Student: The target is a DUF3135 domain-containing protein from Pseudomonadaceae.

Target sequence: MARDLPPFRPITQAELRYIWAYHPECRRLVLEVERYRRVIAQIDDLYKITHQSWRSNMGGNLTALHLLQQIMTEERERLPAKIDNADPAP

Starting antibody Fv, heavy chain (HC) and light chain (LC): VH: EVQLVESGGGLVQPGGSLRLSCAASGFTNDVYYMNWVRQAPGKGLEWVGQIFVSAPILTTHYAESVKGRFTISRDDSKNSLYLQMNSLKTEDTAVYYCARLERVDGIDRLYWGQGTTVTVSS VL: DIVMTQTPLSLSVTPGQPASISCKSSQSIVEFLGFDALNWVLQKPGQSPQRLIYEATKRDSGVPDRFSGSGSGTDFTLKISRVEAEDVGVYYCMQSYEGLTFGQGTKLEIK

Structure prediction before any mutation:
């Protein structure tokens, strides 16, 4: 079994932008990180819809949704805030 | 409230040295760029160099015109940025600004100080 | 090195009339998220620079909506829909992709 990763803080978008500009040899790594983050955000959106639908239609607890909730709660904290491009002013 | 304040400007002879300071206060983001930008009298803005801060990583980049003569450093304990200028030339005469560039929650922020004046003449 | 070329270098405008400033970069300044690292900076007489536009099109906080940015890749434009007296100063385009590099500046005056 592979052992757990060492503790580390999530890489920020600012760090990814720096690596992209100054380390073109690492650009595929930057894209893989961004790609996985987008996939995790899509999974979180689908998880929320699924959990809400279960609550509305069945009204009970489902162990798999509870476990998925725990995973997504941890992963959500590692994602950058969503970028809002609808308005150029705050 | 965030603030950048430059200091250390003055009159110096060609070939001399001077150290500028930029004191930062009120900032909470720990990943950012700090830049030095200068403006010669009657001229446009010219980038001097930058430091990228992502502790423990600090990386610097310089404009070709100052490379080898100027050094950017940071003192975390004082929340200060320094520009060490050596082998000064008359063409280094300018107002020197520090500028902070950071990105928080997808929003790009750029802050400027008021500038400090460096005069290089005999 | 990224070179920023700005036109015109001087602009004299009647109050209430539009103004337009062009900027061209020597290479693409699009970052990996697809945003252009292009900024418009105004320096009013006797003041420090202040940013008006970032990411080519986004107004910075407190900037009036008469200022707008457009363009992508290497060609960018700043437009002022109705010039006012307080808009006097020097306008710079500035790339923030790799270091900061400024255009030559456009001095805007009221005639």
């Amino acid at each position: 079994m592979a052992r757990d990763l060492p503790p580390f803080r999530p890489i920020t978008q600012a760090e990814l932008r720096y690596i992209w500009a100054y380390h073109p040899e690492c650009r595929r790594l930057v894209l893989e990180v961004e790609r996985y983050r987008r996939v995790i955000a899509q999974i979180d959106d689908l998880y929320k819809i699924t959990h809400q639908s279960w609550r509305s239609n069945m009204g009970g607890n489902l162990t798999a949704l509870h476990l998925l909730q725990q995973i997504m709660t941890e992963e959500r904290e590692r994602l950058p805030a969503k970028i809002d491009n609808a308005d150029p002013a705050p | 409230e965030v603030q950048l304040v430059e200091s250390g400007g003055g009159l110096v002879q060609p070939g001399g040295s001077l150290r500028l300071s930029c004191a930062a206060s009120g900032f909470t983001n720990d990943v950012y760029y700090m830049n030095w930008v200068r403006q010669a009298p009657g001229k446009g803005l010219e980038w001097v160099g930058q430091i990228f801060v992502s502790a423990p990583i600090l990386t610097t980049h310089y404009a070709e015109s100052v490379k080898g003569r100027f050094t950017i450093s940071r003192d975390d304990s004082k929340n200060s940025l320094y520009l060490q200028m050596n082998s000064l030339k008359t063409e280094d005469t300018a107002v020197y600004y520090c500028a902070r560039l950071e990105r928080v929650d997808g929003i790009d922020r750029l802050y400027w100080g008021q500038g400090t004046t460096v005069t290089v003449s005999s | 090195d990224i070179v920023m070329t700005q036109t015109p270098l001087s602009l004299s405008v009647t109050p209430g009339q539009p103004a337009s400033i062009s900027c061209k970069s020597s290479q693409s300044i699009v970052e990996f998220l697809g945003f252009d690292a292009l900024n418009w900076v105004l320096q009013k007489p006797g003041q420090s620079p202040q940013r008006l536009i970032y990411e080519a099109t986004k107004r910075d906080s407190g900037v009036p909506d008469r200022f707008s940015g457009s363009g992508s890749g290497t060609d960018f434009t700043l437009k002022i829909s109705r010039v006012e007296a307080e808009d006097v100063g020097v306008y710079y385009c500035m790339q923030s992709y790799e270091g900061l590099t400024f255009g030559q500046g456009t001095k805007l005056e009221i005639k």

Tutor: However plausible they look, the structures and binding effects here are computed predictions, not measurements.

Student: Numbering sequentially along each chain, what does HC serine 54 to glutamate do?

Tutor: HC Ser54, in CDR-H2, hydrogen-bonds to target Arg9 and Glu15 and rests against the latter. The mutant is a poorer predicted binder, so the starting design remains the current lead. The glutamate cannot be placed reliably, but a longer, negative side chain may be unwelcome beside Glu15.

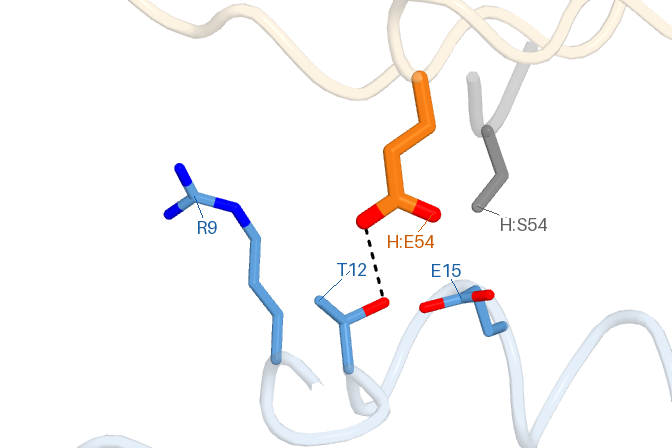
HC serine 54 to glutamate, with the old side chain gray, the new one orange, and target Arg9, Thr12 and Glu15 blue. These views use one predicted model apiece and draw its polar contacts as dashes; the description keeps to bonds found in a majority of the models.

Student: What about HC arginine 103 to lysine?

Tutor: This CDR-H3 arginine lies against target Arg17, although both are positive. Predicted binding hardly changes, and arginine stays. Lysine adds a backbone hydrogen bond to Arg17 but presumably preserves the repulsion.

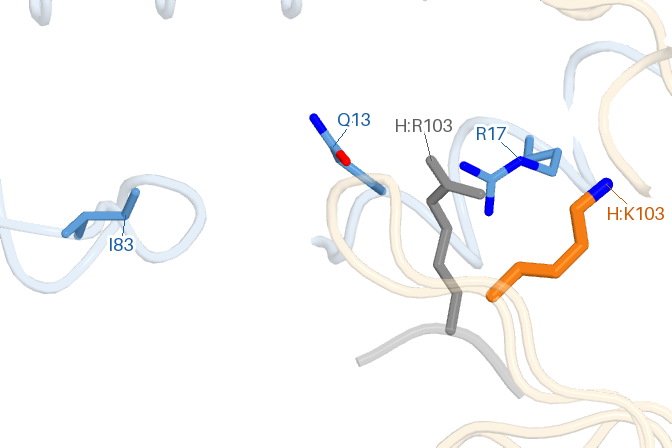
HC arginine 103 to lysine, with target Gln13, Arg17 and Ile83.

Student: And LC phenylalanine 32 to glycine?

Tutor: That CDR-L1 ring contacts target Leu16, Arg17, Trp20, Val30 and Glu34. The modelled interaction is about as strong without it, and the current lead stands. Glycine only grazes target Trp20 and Leu31, but other residues may compensate: LC Leu33 now meets target Gln13 and Arg17, and HC Arg103 hydrogen-bonds to that glutamine.

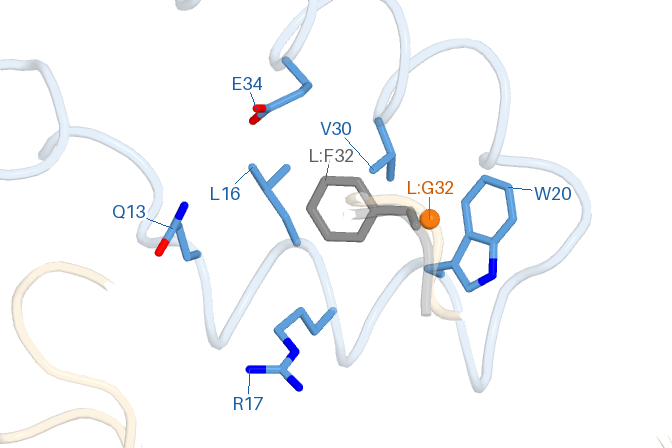
LC phenylalanine 32 to glycine, with target Leu16, Arg17, Trp20, Val30 and Glu34.

Student: How does HC valine 31 to glutamate fare?

Tutor: HC Val31, in CDR-H1, touches target Glu15. The modelled interaction gets stronger, making this mutant the current lead. The glutamate hydrogen-bonds to target Thr12 and fits against Thr12 and Ala14, which probably outweighs having the negative Glu15 nearby. HC Phe52 also gains contact with target Ala14, and HC Ile57 with Glu15, while HC Ser54 loses its hydrogen bond to Glu15.

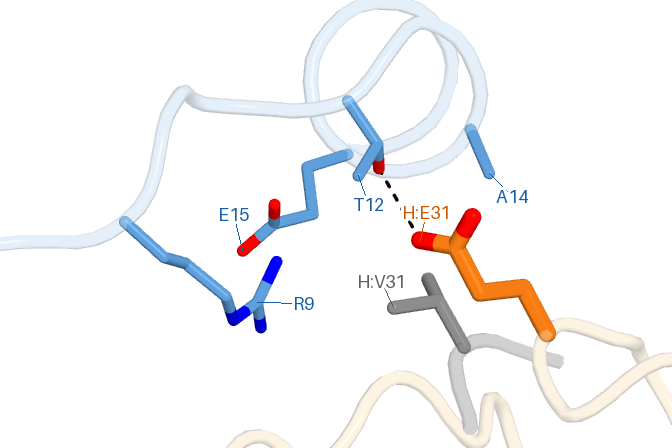
HC valine 31 to glutamate, with target Arg9, Thr12, Ala14 and Glu15.

Student: What happens with LC phenylalanine 32 to isoleucine?

Tutor: The ring still spans its helical patch, including target Leu16, Arg17 and Glu34. Isoleucine gives a poorer predicted binder and is dropped. It reaches only target Trp20 and Val30, and LC Leu33 loses target Glu34. Since glycine is tolerated, size alone cannot explain this; perhaps isoleucine sheds contacts without letting its neighbors compensate.

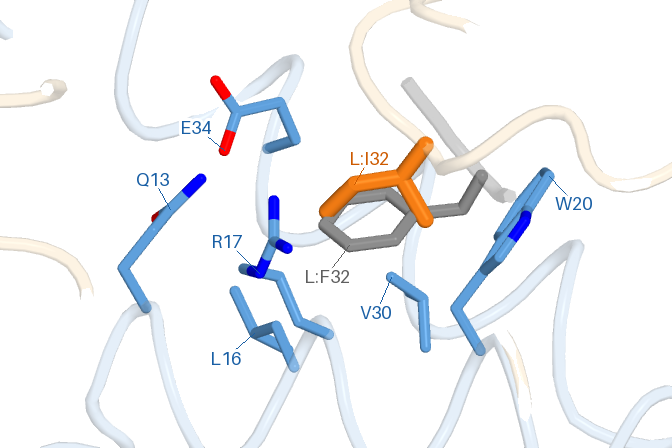
LC phenylalanine 32 to isoleucine, with target Leu16, Arg17, Trp20, Val30 and Glu34.

Student: And HC phenylalanine 52 to glycine?

Tutor: HC Phe52, in CDR-H2, lies across target Ala14, Glu15 and Tyr18. The modelled interaction gets much weaker, so phenylalanine stays. The mutant's pose is uncertain, but removing the ring likely takes away an important packing surface against this helix, and glycine may also loosen the loop.

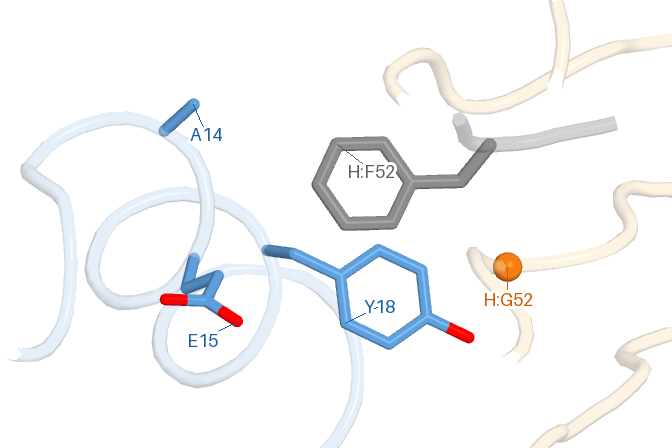
HC phenylalanine 52 to glycine, with target Ala14, Glu15 and Tyr18.

Student: What does HC tyrosine 33 to tryptophan do?

Tutor: This CDR-H1 tyrosine leans on target Tyr18. Predicted binding holds steady, and the mutation is not kept. The larger ring touches both Tyr18 and Tyr22 of the target, so the extra reach apparently adds little.

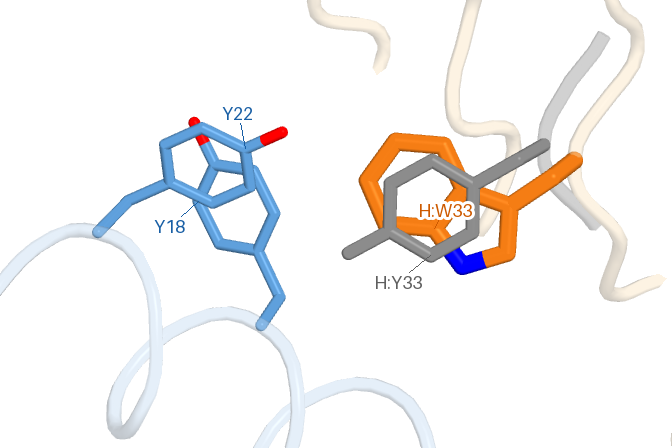
HC tyrosine 33 to tryptophan, with target Tyr18 and Tyr22.

Student: How about HC glutamate 31 to serine?

Tutor: HC Glu31 hydrogen-bonds to target Thr12 and contacts Thr12 and Ala14, close to Glu15. With serine the modelled interaction gets weaker, so glutamate remains. Serine keeps the hydrogen bond and removes the like charge, but loses the packing. That suggests glutamate's reach matters, beyond the bond alone.

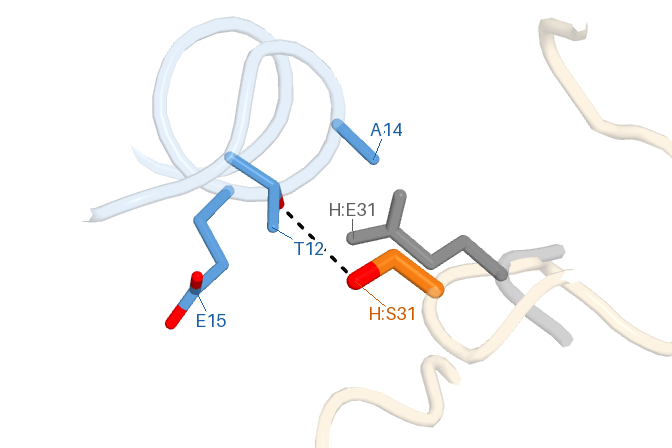
HC glutamate 31 to serine, with target Thr12, Ala14 and Glu15.

Student: What about three LC mutations together: glutamate 31 to aspartate, phenylalanine 35 to threonine and glutamate 98 to isoleucine?

Tutor: In CDR-L1, LC Glu31 lies against target Arg17 and forms a salt bridge with it, while LC Phe35 has no consistent contact in the current lead. LC Glu98, in CDR-L3, touches target Tyr22. This mutant is a better predicted binder, and all three mutations carry forward.

Aspartate keeps the salt bridge, threonine brushes Arg17, and isoleucine covers target Ala21 as well as Tyr22. Elsewhere, HC Asp105 meets target Pro80, HC Ile107 meets target Ile83, and HC Asp108 gains a backbone hydrogen bond to target Asn85. A nonpolar side chain plausibly suits Ala21 and Tyr22, but no single mutation can take the credit.

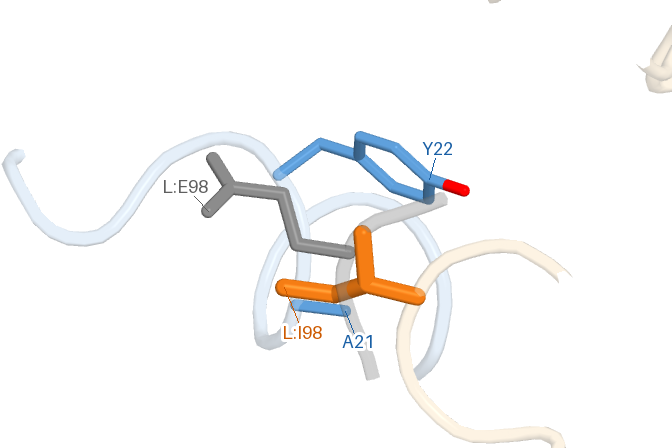
LC glutamate 98 to isoleucine, with target Ala21 and Tyr22.

Student: And HC isoleucine 107 to leucine, HC arginine 109 to lysine and LC tyrosine 97 to serine?

Tutor: In CDR-H3, HC Ile107 touches target Ile83 and HC Arg109 touches target Pro88. LC Tyr97, in CDR-L3, hydrogen-bonds to target Trp20 and Arg27 and sits against Trp20 and Ala21. Predicted binding is much the same, leaving the current lead in place. Leucine just skims target Asn85, lysine has no stable partner, and serine only brushes target Ala21 and Tyr22. LC Val30 gains a backbone hydrogen bond to target Trp20, but the contacts do not fully explain why these losses cost so little.

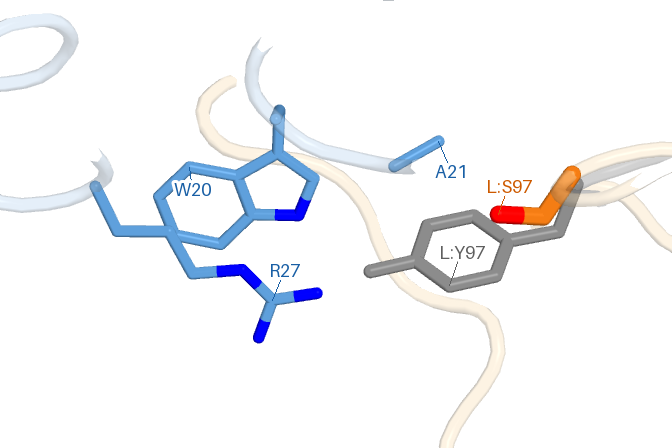
LC tyrosine 97 to serine, with target Trp20, Ala21 and Arg27.

Student: What comes of HC arginine 103 to glutamate?

Tutor: The arginine still sits against the positive target Arg17. Reversing the charge leaves the modelled interaction about level, so arginine is retained. Glutamate forms a salt bridge with Arg17, and LC Thr35 hydrogen-bonds to it too. However, CDR-H3 loses contacts with target Pro80, Ile83 and Asn85, which may cancel the benefit.

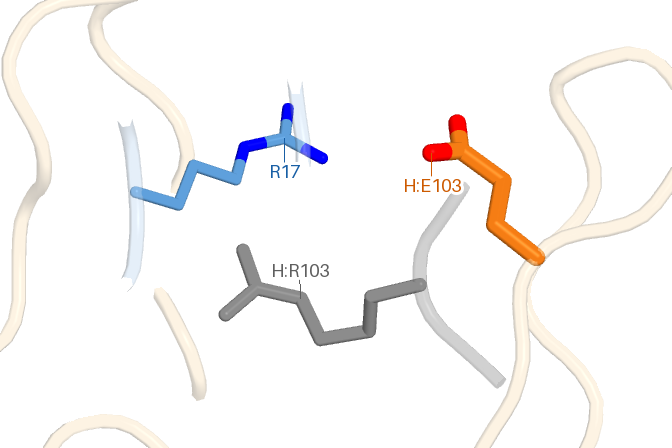
HC arginine 103 to glutamate, with target Arg17.

Student: How about HC phenylalanine 52 to valine, HC arginine 103 to tyrosine and LC phenylalanine 32 to tryptophan?

Tutor: HC Phe52 covers target Ala14, Glu15 and Tyr18, HC Arg103 meets target Arg17, and LC Phe32 occupies the patch around target Trp20. The combination is a poorer predicted binder and is set aside. The pose shifts, and valine holds only Tyr18. Tyrosine rests on Arg17, while tryptophan keeps its patch and adds a hydrogen bond to target Glu34. CDR-H3 contacts with target Pro80 and Asn85 are lost. Losing the HC Phe52 ring is a plausible cause, given the glycine result there, but this mutant does not isolate it.

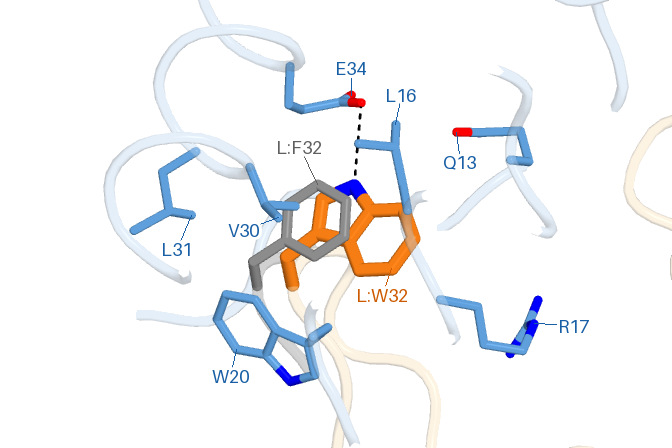
LC phenylalanine 32 to tryptophan, with target Leu16, Arg17, Trp20, Val30 and Glu34.

Student: And LC valine 30 to glutamate?

Tutor: This CDR-L1 valine makes only glancing contact with target Trp20. There is no real change in predicted binding, and valine stays. Glutamate is just as peripheral, which probably explains the indifference.

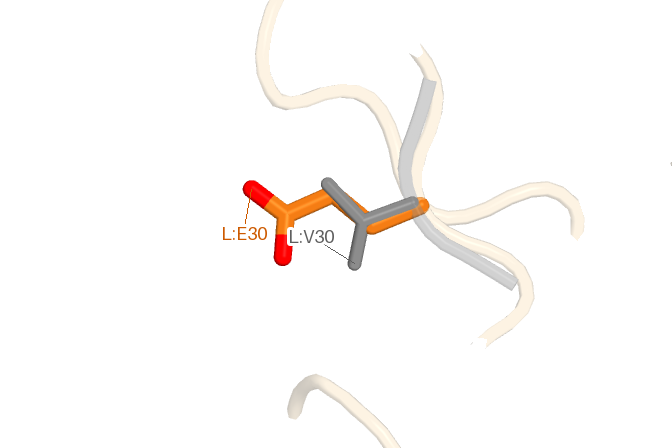
LC valine 30 to glutamate, with no target residue near enough to draw.

Student: What about LC tyrosine 54 to isoleucine, LC glutamate 55 to methionine and LC isoleucine 98 to tyrosine?

Tutor: LC Tyr54, in the framework, hydrogen-bonds to target Asn85. LC Glu55, in CDR-L2, has no lasting contact, and LC Ile98 covers target Ala21 and Tyr22. The modelled interaction comes out similar, so none is adopted. Neither LC Ile54 nor LC Met55 engages the target steadily, and LC Tyr98 keeps only Tyr22. CDR-H3 gains backbone hydrogen bonds to target Gln13 and a salt bridge to Arg17, perhaps offsetting lost HC packing at target Glu15, Pro80 and Ile83.

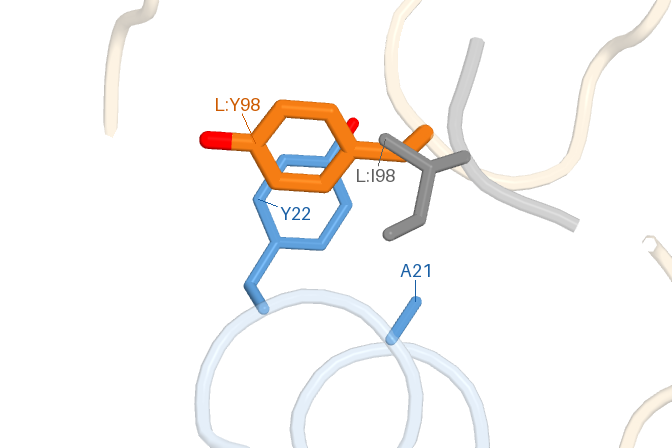
LC isoleucine 98 to tyrosine, with target Ala21 and Tyr22.

Student: What does HC proline 56 to serine do?

Tutor: HC Pro56, in CDR-H2, scarcely reaches target Arg9. The modelled interaction gets stronger, and this mutant becomes the current lead. HC Ser56 makes a backbone hydrogen bond to target Glu15, while HC Ala55 settles against target Arg9 and HC Ile57 against target Tyr18. Proline lacks a backbone NH and restricts loop shape, so replacing it may both supply a donor and let the loop fit more closely.

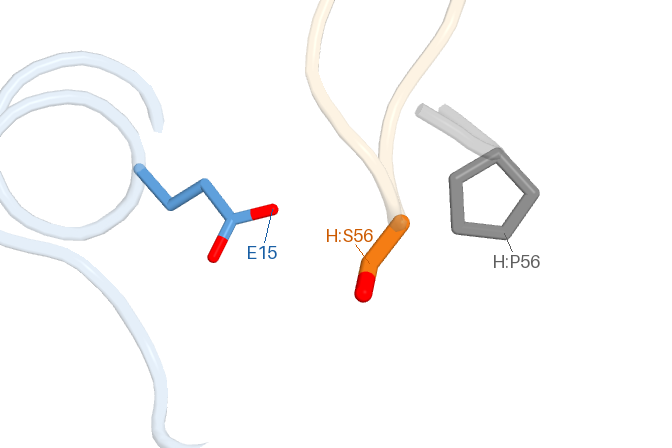
HC proline 56 to serine, with target Glu15 and the old binder overlaid on the new pose.

Student: Which design comes out best overall?

Tutor: That one, a far better predicted binder than the start. It carries HC Glu31 and Ser56 with LC Asp31, Thr35 and Ile98, and its interface is modelled with moderate confidence.

Its sequence: VH: EVQLVESGGGLVQPGGSLRLSCAASGFTNDEYYMNWVRQAPGKGLEWVGQIFVSASILTTHYAESVKGRFTISRDDSKNSLYLQMNSLKTEDTAVYYCARLERVDGIDRLYWGQGTTVTVSS VL: DIVMTQTPLSLSVTPGQPASISCKSSQSIVDFLGTDALNWVLQKPGQSPQRLIYEATKRDSGVPDRFSGSGSGTDFTLKISRVEAEDVGVYYCMQSYIGLTFGQGTKLEIK

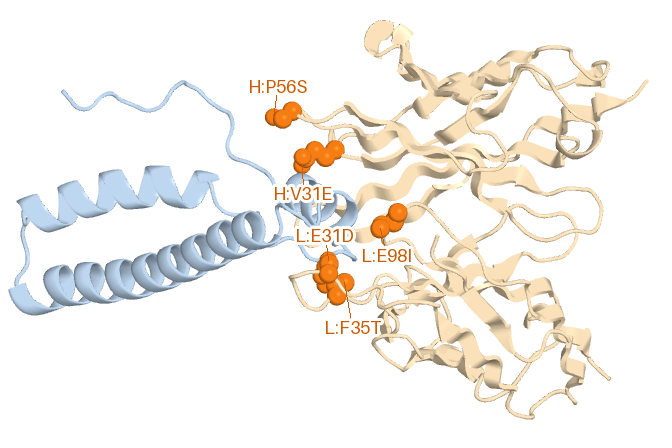
The final complex, with the target pale blue, the binder pale orange and side chains that differ from the start as orange spheres.

Student: So what does this target want from a binder?

Tutor: The predictions favor an aromatic ring at HC 52 against target Ala14, Glu15 and Tyr18, a long polar side chain at HC 31 reaching target Thr12 and Ala14, and serine over proline at HC 56. As a group, they favor LC Asp31 paired with target Arg17, a small LC Thr35, and a nonpolar LC Ile98 over target Ala21 and Tyr22. Phenylalanine suits LC 32, although glycine is tolerated.

They argue against glutamate at HC 54, glycine at HC 52, serine at HC 31 and isoleucine at LC 32. A larger ring at HC 33 or a salt bridge from HC 103 brings no clear predicted gain, so weigh each new contact against what happens across the rest of the interface.